Biochemist: What surface does this 63-residue minibinder cover on its target, the lysozyme inhibitor LprI-like N-terminal domain-containing protein from Xenorhabdus szentirmaii?

The target sequence is MRILVIILLIFSTRVFSYEIDDRLDKCLGNDYTTLGMAACYAKAAGEWDNELNKEYQLILSSLDDNGKKTFKASQLAWVKYRDNYFEFLKNGYPGSGTMWRVFSAEERMNVVKQKVVSLQNLRESLSPK

The starting binder is MTKEEKLEQLREEAAEFAADYERLRKRLIENGLGTPEIMERLSATYRKQVRIFAQAEEEIEKQ

Modelled complex:
């Protein structure tokens, strides 16, 4: 029962990740404006952030006290990296036009998506066989 | 807007996007920020938008 529930939770988060990509693709196909595309990426970034929180909690729950401490420290360092990169994307290239608007929105989404995939891979590596 | 007006606006937006892409690409290289990874990601975003502009043009022409 518990092993099956853990396996289902792992597969469920992977399936939901595919659904985020599918919703993004639909959103991009419905709006060809650069403002619309940036909004599509922002929405997907929020969905990836929700998945990040889920993956973080699943890993945390599987760790002993020392593992929890060091994993929390690692995640906090990544959050600082993310916030600094987001600040660069927002303010680092004055006079940027429509290409930068779309690229920076996609970059903000991808920073979070890449971390989710990394945590999913870590969680699968930590799972009992 | 008429079909022709929609097509003209789309084509103008696509042309301005292409010009901004080239300007941004050059600025990144000139400022020493144009790593192969950054340039490939920028190019991939550009190609995706070009595909979307082409699809939108086809959809408008069907109207």
């Amino acid at each position: 029962m518990r092993i099956l529930v853990i396996i289902l939770l792992i597969f469920s988060t992977r399936v939901f990740s595919y659904e985020i990509d599918d919703r993004l693709d639909k959103c991009l196909g419905n709006d060809y404006t650069t403002l619309g595309m940036a909004a599509c990426y922002a929405k997907a970034a929020g969905e990836w952030d929700n998945e990040l929180n889920k993956e973080y909690q699943l890993i945390l729950s599987s760790l002993d006290d020392n593992g929890k401490k060091t994993f929390k420290a690692s995640q906090l360092a990544w959050v600082k990296y993310r916030d600094n990169y987001f600040e660069f994307l927002k303010n680092g290239y004055p006079g940027s036009g429509t290409m930068w608007r779309v690229f920076s929105a996609e970059e903000r989404m991808n920073v979070v998506k890449q971390k989710v995939v990394s945590l999913q891979n870590l969680r699968e590596s930590l799972s009992p066989k | 807007m008429t079909k022709e007006e929609k097509l003209e606006q789309l084509r103008e937006e696509a042309a301005e996007f292409a010009a901004d892409y080239e300007r941004l690409r050059k600025r990144l290289i000139e400022n020493g920020l144009g790593t192969p990874e950054i340039m490939e990601r920028l190019s991939a975003t550009y190609r995706k938008q070009v595909r979307i502009f082409a699809q939108a043009e086809e959809e408008i022409e069907k109207q």

Structural biologist: Its two helices lie across target helices and loops that display aromatic side chains, methionines and a pair of glutamates. All the complexes here are computer models, and the binding outcomes are predicted from them rather than measured.

Biochemist: Each step is compared with the best design so far, the template. What does the replacement E13D, in the binder's first helix, do?

Structural biologist: It is predicted to be harmful. Binder Glu13 only grazes target Thr33 and Thr34, and aspartate keeps no steady contact, perhaps because it is shorter. Binder Asp20 also trades a hydrogen bond to the target's Met99 backbone for one to Thr98.

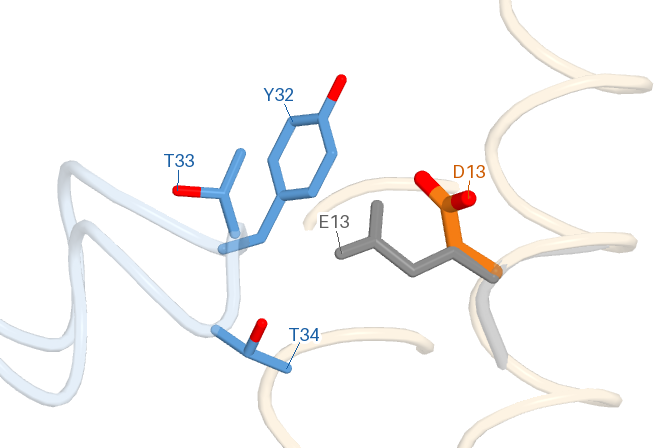
E13D is shown near target Tyr32, Thr33 and Thr34, with the old side chain gray, the new one orange and target residues blue. Each close-up shows one of several predicted models, with close polar atoms joined by dashes; only those that persist from model to model count as bonds in the text.

Biochemist: What about L24Y, further along that helix?

Structural biologist: Predicted affinity decreases sharply. Binder Leu24 nestles against target Tyr93, Met99 and Trp100. Tyrosine yields no reliable arrangement of the complex, so I can only infer that its larger, hydroxyl-bearing ring fits this hydrophobic spot poorly.

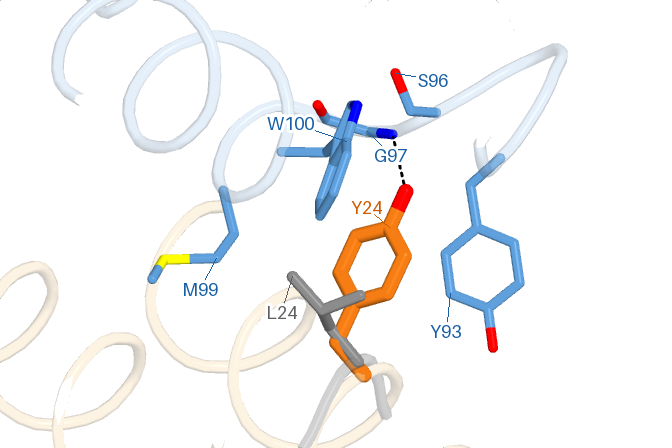
L24Y is shown with target Tyr93, Met99 and Trp100.

Biochemist: And R41H, in the second helix?

Structural biologist: The modelled interface deteriorates badly. Binder Arg41 forms a salt bridge with target Glu107. Histidine, shorter and mostly uncharged, probably cannot maintain it, although this variant's placement is too uncertain to tell.

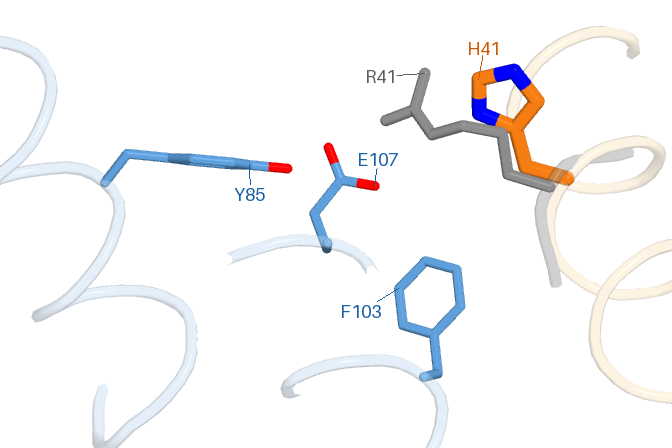
R41H is shown with target Tyr85, Phe103 and Glu107.

Biochemist: How do F17M, N31S and R41I fare together?

Structural biologist: They are predicted to be very harmful. In the template, Phe17 lies against target Thr34, Thr98, Met99 and Val102, while binder Asn31 just brushes target Tyr93. The step removes both an aromatic ring and the charge facing target Glu107, but no dependable complex emerges, and I cannot apportion the blame.

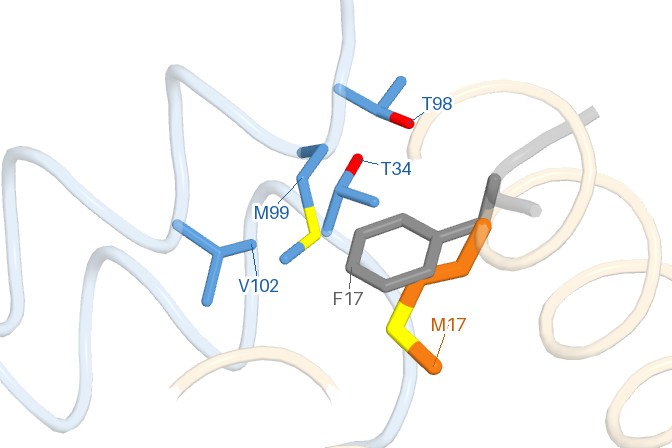
F17M is shown with target Thr34, Thr98, Met99 and Val102.

Biochemist: What happens with L10V, early in the first helix?

Structural biologist: It is predicted to be harmless, with no gain. Either hydrophobic side chain reaches target Tyr32, which may explain the tolerance despite some shifted contacts elsewhere. The starting design remains the template.

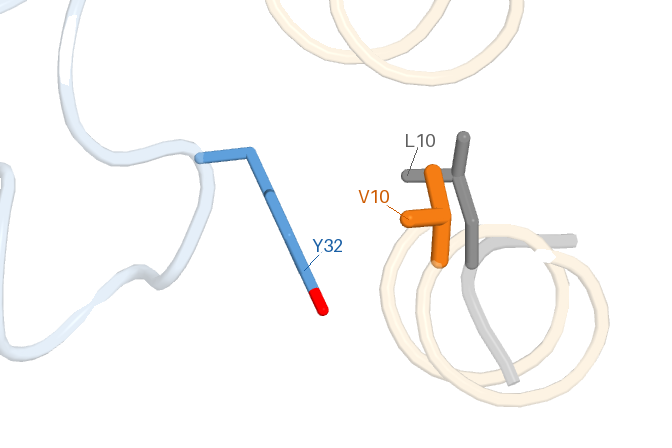
L10V is shown beside target Tyr32.

Biochemist: And I38F, in the second helix?

Structural biologist: Predicted affinity increases, and this becomes the template. Binder Ile38 has no lasting contact with the target, whereas phenylalanine meets target Trp100 and Phe103. Its ring seems to span a gap to this aromatic patch, burying surface that isoleucine cannot reach.

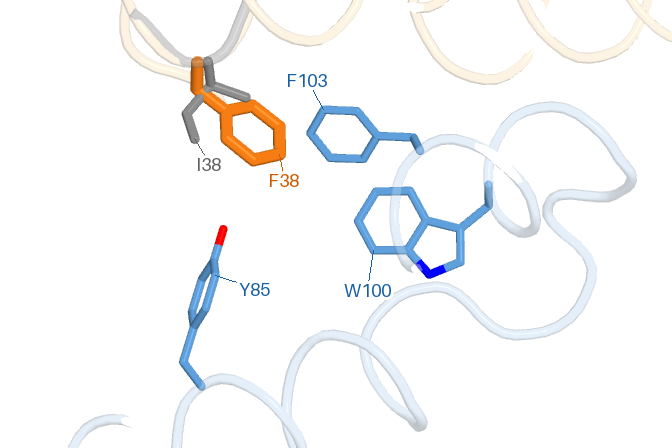
I38F is shown with target Tyr85, Trp100 and Phe103.

Biochemist: What does F17Y do in the first helix?

Structural biologist: The modelled interface deteriorates. Both rings contact target Thr34, Thr98, Met99 and Val102, though binder Thr45 loses touch with target Val102. The contacts explain little; one possibility is that burying the added hydroxyl is costly.

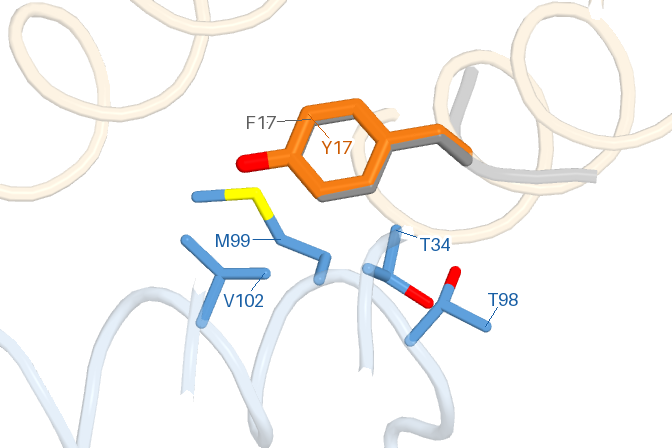
F17Y is shown among target Thr34, Thr98, Met99 and Val102.

Biochemist: Back at binder position 38, how does F38M compare?

Structural biologist: Predicted affinity decreases, so phenylalanine stays. Methionine still reaches target Trp100 and Phe103, but a flexible chain may cover them less well than a flat ring. Packing against target Thr33 and Val102 also slips elsewhere.

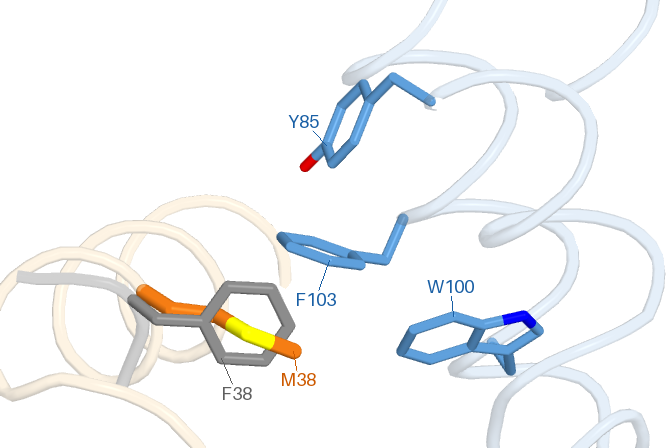
F38M is shown with target Tyr85, Trp100 and Phe103.

Biochemist: What about D20T and L28F in the first helix, with Q49Y in the second?

Structural biologist: That step is predicted to be strongly harmful. Binder Phe28 adds target Trp100 to its contacts, and binder Tyr49 adds target Thr34. However, binder Asp20's hydrogen bonds to target Thr98 give way to threonine's bond with the target's Met99 backbone. Losing the aspartate may outweigh the extra packing, but no replacement is isolated here.

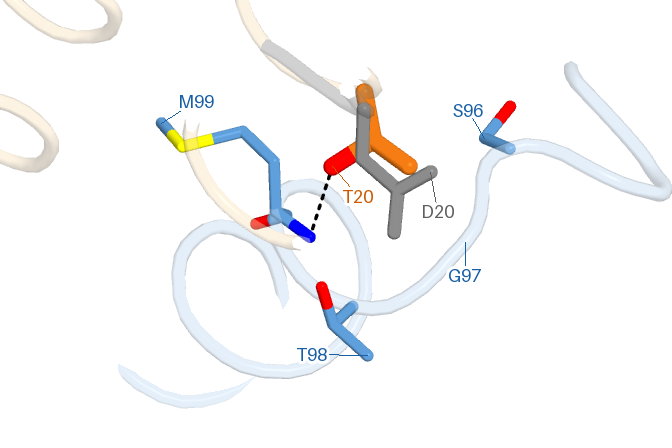
D20T is shown with target Gly97, Thr98 and Met99.

Biochemist: And N31Q in the first helix, with L42V and Q49M in the second?

Structural biologist: The modelled interface improves, and all three enter the template. Binder Gln31 reaches target Tyr93, which asparagine does not steadily touch. Binder Val42 keeps target Phe103 but gives up Met99. Binder Met49 lacks glutamine's hydrogen bond to the target's Tyr32 backbone, yet touches target Tyr41 and Val102 as well as Met37. Binder Ile52, Phe53 and Ile60 gain contacts too. Better hydrophobic fit is plausible, with the credit belonging to the set.

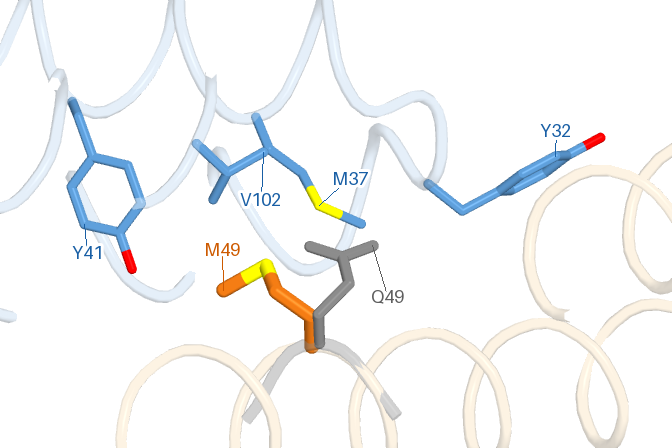
Q49M is shown with target Tyr32, Met37, Tyr41 and Val102.

Biochemist: What does I60L do, near the binder's C-terminus?

Structural biologist: Predicted affinity is essentially unchanged, and isoleucine stays. It rests on target Tyr32, which leucine merely skims, suggesting that this peripheral contact contributes little.

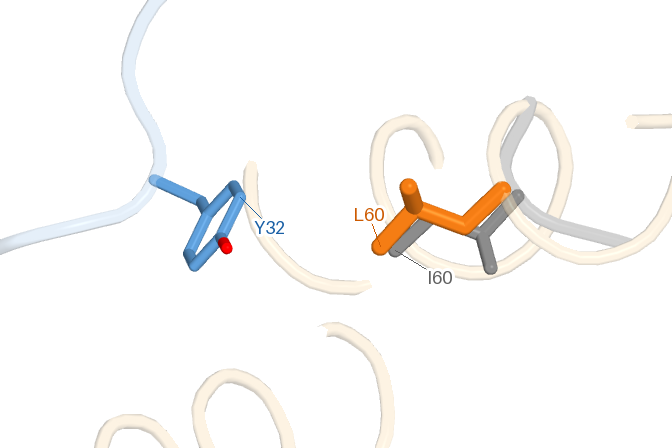
I60L is shown beside target Tyr32.

Biochemist: How about E13I, in the first helix?

Structural biologist: It is predicted to be helpful and joins the template. By now binder Glu13 touches target Thr33 and hydrogen-bonds to Thr34. Isoleucine instead leans on target Tyr32, while binder Phe17 gains target Met37 and binder Met49 and Ile52 shed some packing. Covering an aromatic ring may be worth more here than hydrogen bonds that compete with water.

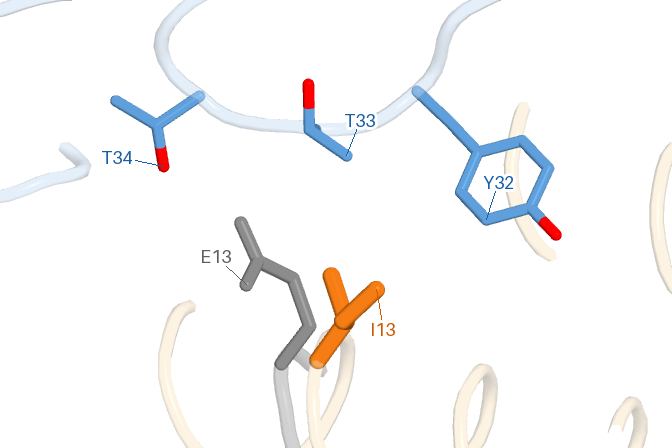
E13I is shown with target Tyr32, Thr33 and Thr34.

Biochemist: And F17W, one helical turn along?

Structural biologist: Predicted affinity decreases. Tryptophan keeps most of phenylalanine's partners but loses target Thr34, and binder Ile13 and Glu16 come away from target Tyr32 and Thr98, respectively. The bulkier ring may be displacing its neighbours.

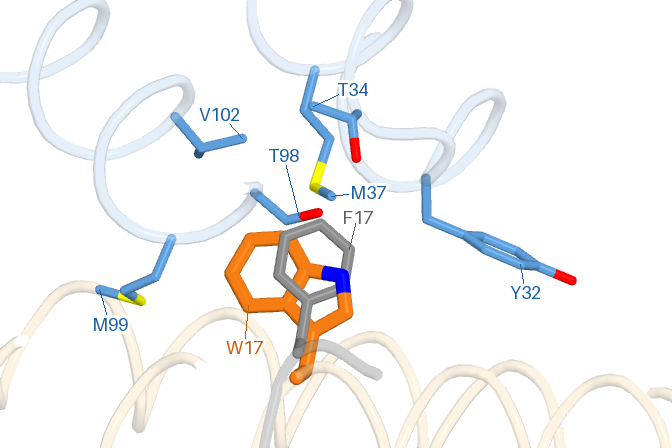
F17W is shown with target Thr34, Met37, Thr98, Met99 and Val102.

Biochemist: What comes of R41G in the second helix?

Structural biologist: This replacement is predicted to be harmful. Arginine lies along target Phe103 and Glu107 and pairs with the latter's charge, whereas glycine scarcely reaches Phe103. Losing both packing and the salt bridge is a likely cause, and glycine may also loosen the helix.

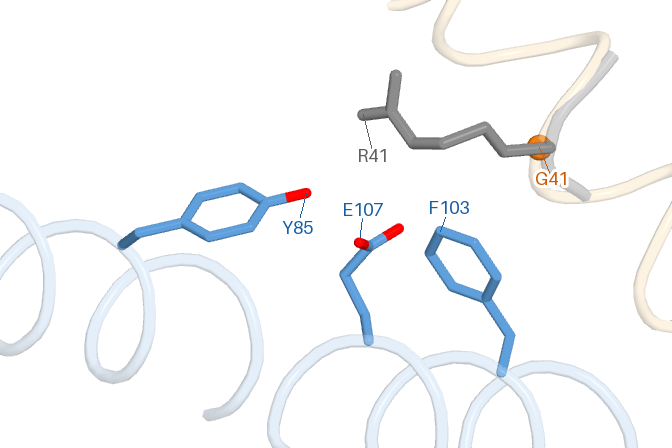
R41G is shown with target Tyr85, Phe103 and Glu107.

Biochemist: And R27S, in the first helix?

Structural biologist: It is predicted to be harmless, though it is not carried forward. Serine touches target Tyr93 as arginine does, so length and positive charge appear dispensable here.

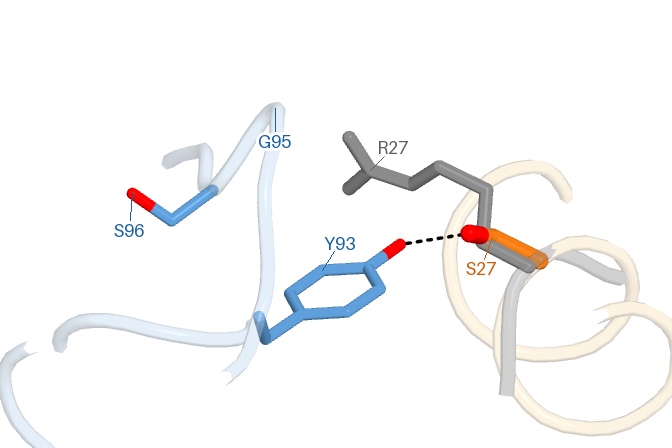
R27S is shown with target Tyr93, Gly95 and Ser96.

Biochemist: What about Q31N, restoring the binder's original residue?

Structural biologist: The modelled interface holds about level, and the template keeps glutamine. Asparagine has only a glancing contact with target Tyr93, so glutamine's fuller contact probably does not account for the earlier triple replacement's gain.

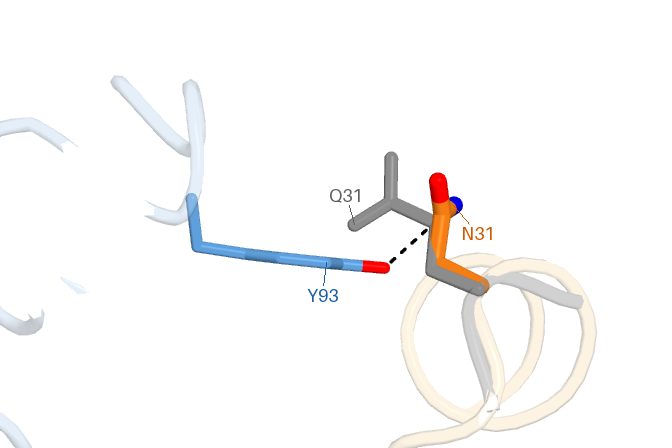
Q31N is shown beside target Tyr93.

Biochemist: How does D20R fare in the first helix?

Structural biologist: Predicted affinity decreases steeply. Binder Asp20 sits against target Gly97 and Met99 and hydrogen-bonds to the backbone of Thr98 and Met99. Arginine merely rests on target Thr98, and a new hydrogen bond from binder Arg27 to the target's Gly95 backbone does not compensate. A short carboxylate can accept hydrogen bonds from backbone amides, a role that a long, positive donor is unlikely to fill.

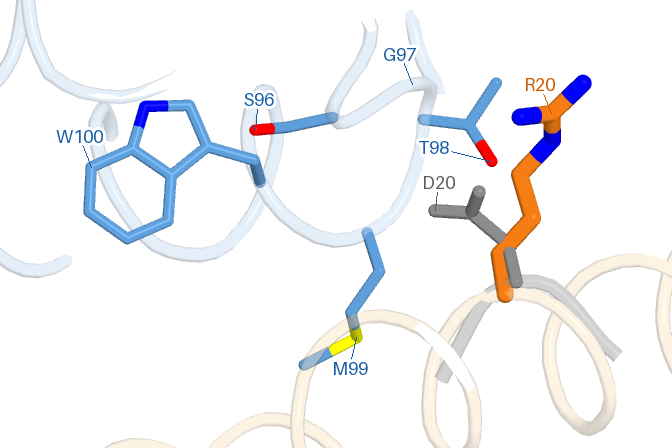
D20R is shown with target Gly97, Thr98 and Met99.

Biochemist: And R27E, another charge reversal on that helix?

Structural biologist: Predicted affinity hardly moves, so the template stands. Glutamate keeps arginine's contact with target Tyr93 and adds a hydrogen bond to it, which perhaps only replaces one to water.

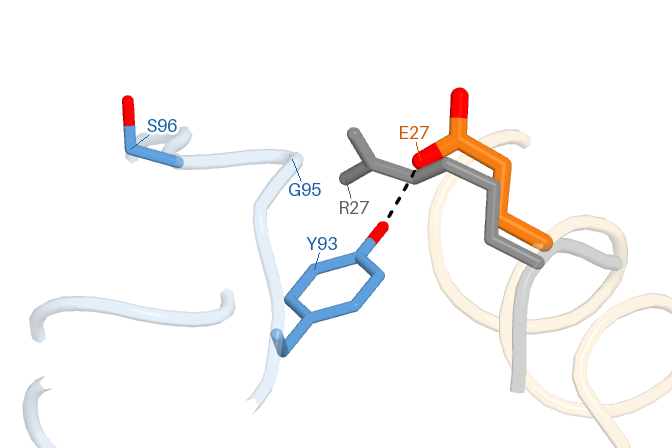
R27E is shown with target Tyr93, Gly95 and Ser96.

Biochemist: What do R27A, V42A and M49Q do together?

Structural biologist: The modelled interface deteriorates greatly. Binder Ala27 and Ala42 still touch target Tyr93 and Phe103, respectively, while binder Gln49 keeps target Met37 but loses Val102. Binder Glu16 and Phe17 also lose packing. Reduced hydrophobic burial may be responsible, but the individual effects cannot be separated.

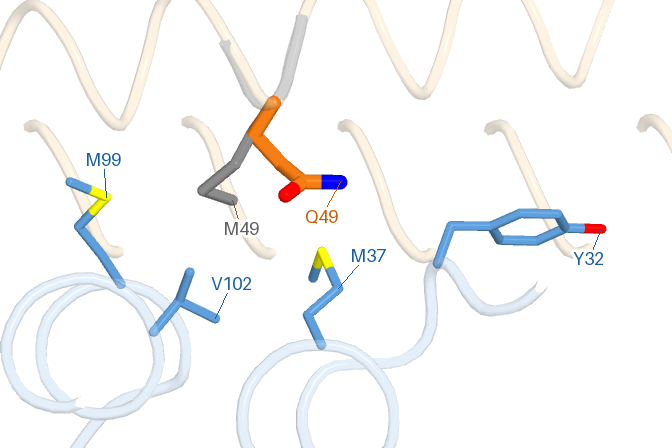
M49Q is shown with target Tyr32, Met37, Met99 and Val102.

Biochemist: Which design comes out best overall?

Structural biologist: The template carrying E13I, N31Q, I38F, L42V and Q49M. Its predicted binding is far better than the starting design's, and its interface is modelled with confidence.

Its sequence is MTKEEKLEQLREIAAEFAADYERLRKRLIEQGLGTPEFMERVSATYRKMVRIFAQAEEEIEKQ

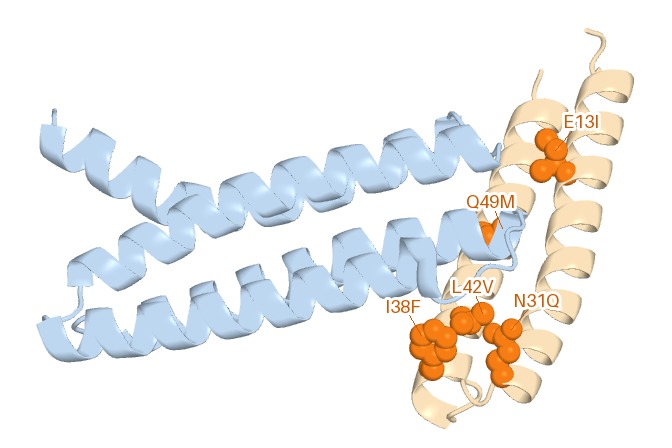
The whole final complex is shown with the target pale blue, the binder pale orange and side chains that differ from the start as orange spheres.

Biochemist: So what does this target want from a binder?

Structural biologist: The predictions favor a closely fitted hydrophobic face with a few polar anchors. On the binder's first helix, that means Ile13 against target Tyr32, Phe17 among target Met37, Met99 and Val102, and binder Leu24 beside target Tyr93 and Trp100. On the second, they favor Phe38 against target Trp100 and Phe103, with binder Val42 and Met49 supported only in combination. The anchors are binder Asp20, bonding to the target's Thr98 and Met99 backbone, and binder Arg41, pairing with target Glu107. Binder Thr45 and Lys48 engage target Glu106, but are never varied.

Binder positions 10, 27, 31 and 60 tolerate the single replacements tried. Elsewhere on the binder, the predictions favor avoiding aspartate at 13, larger rings at 17, tyrosine at 24, methionine in place of the ring at 38, and the loss of either charged anchor.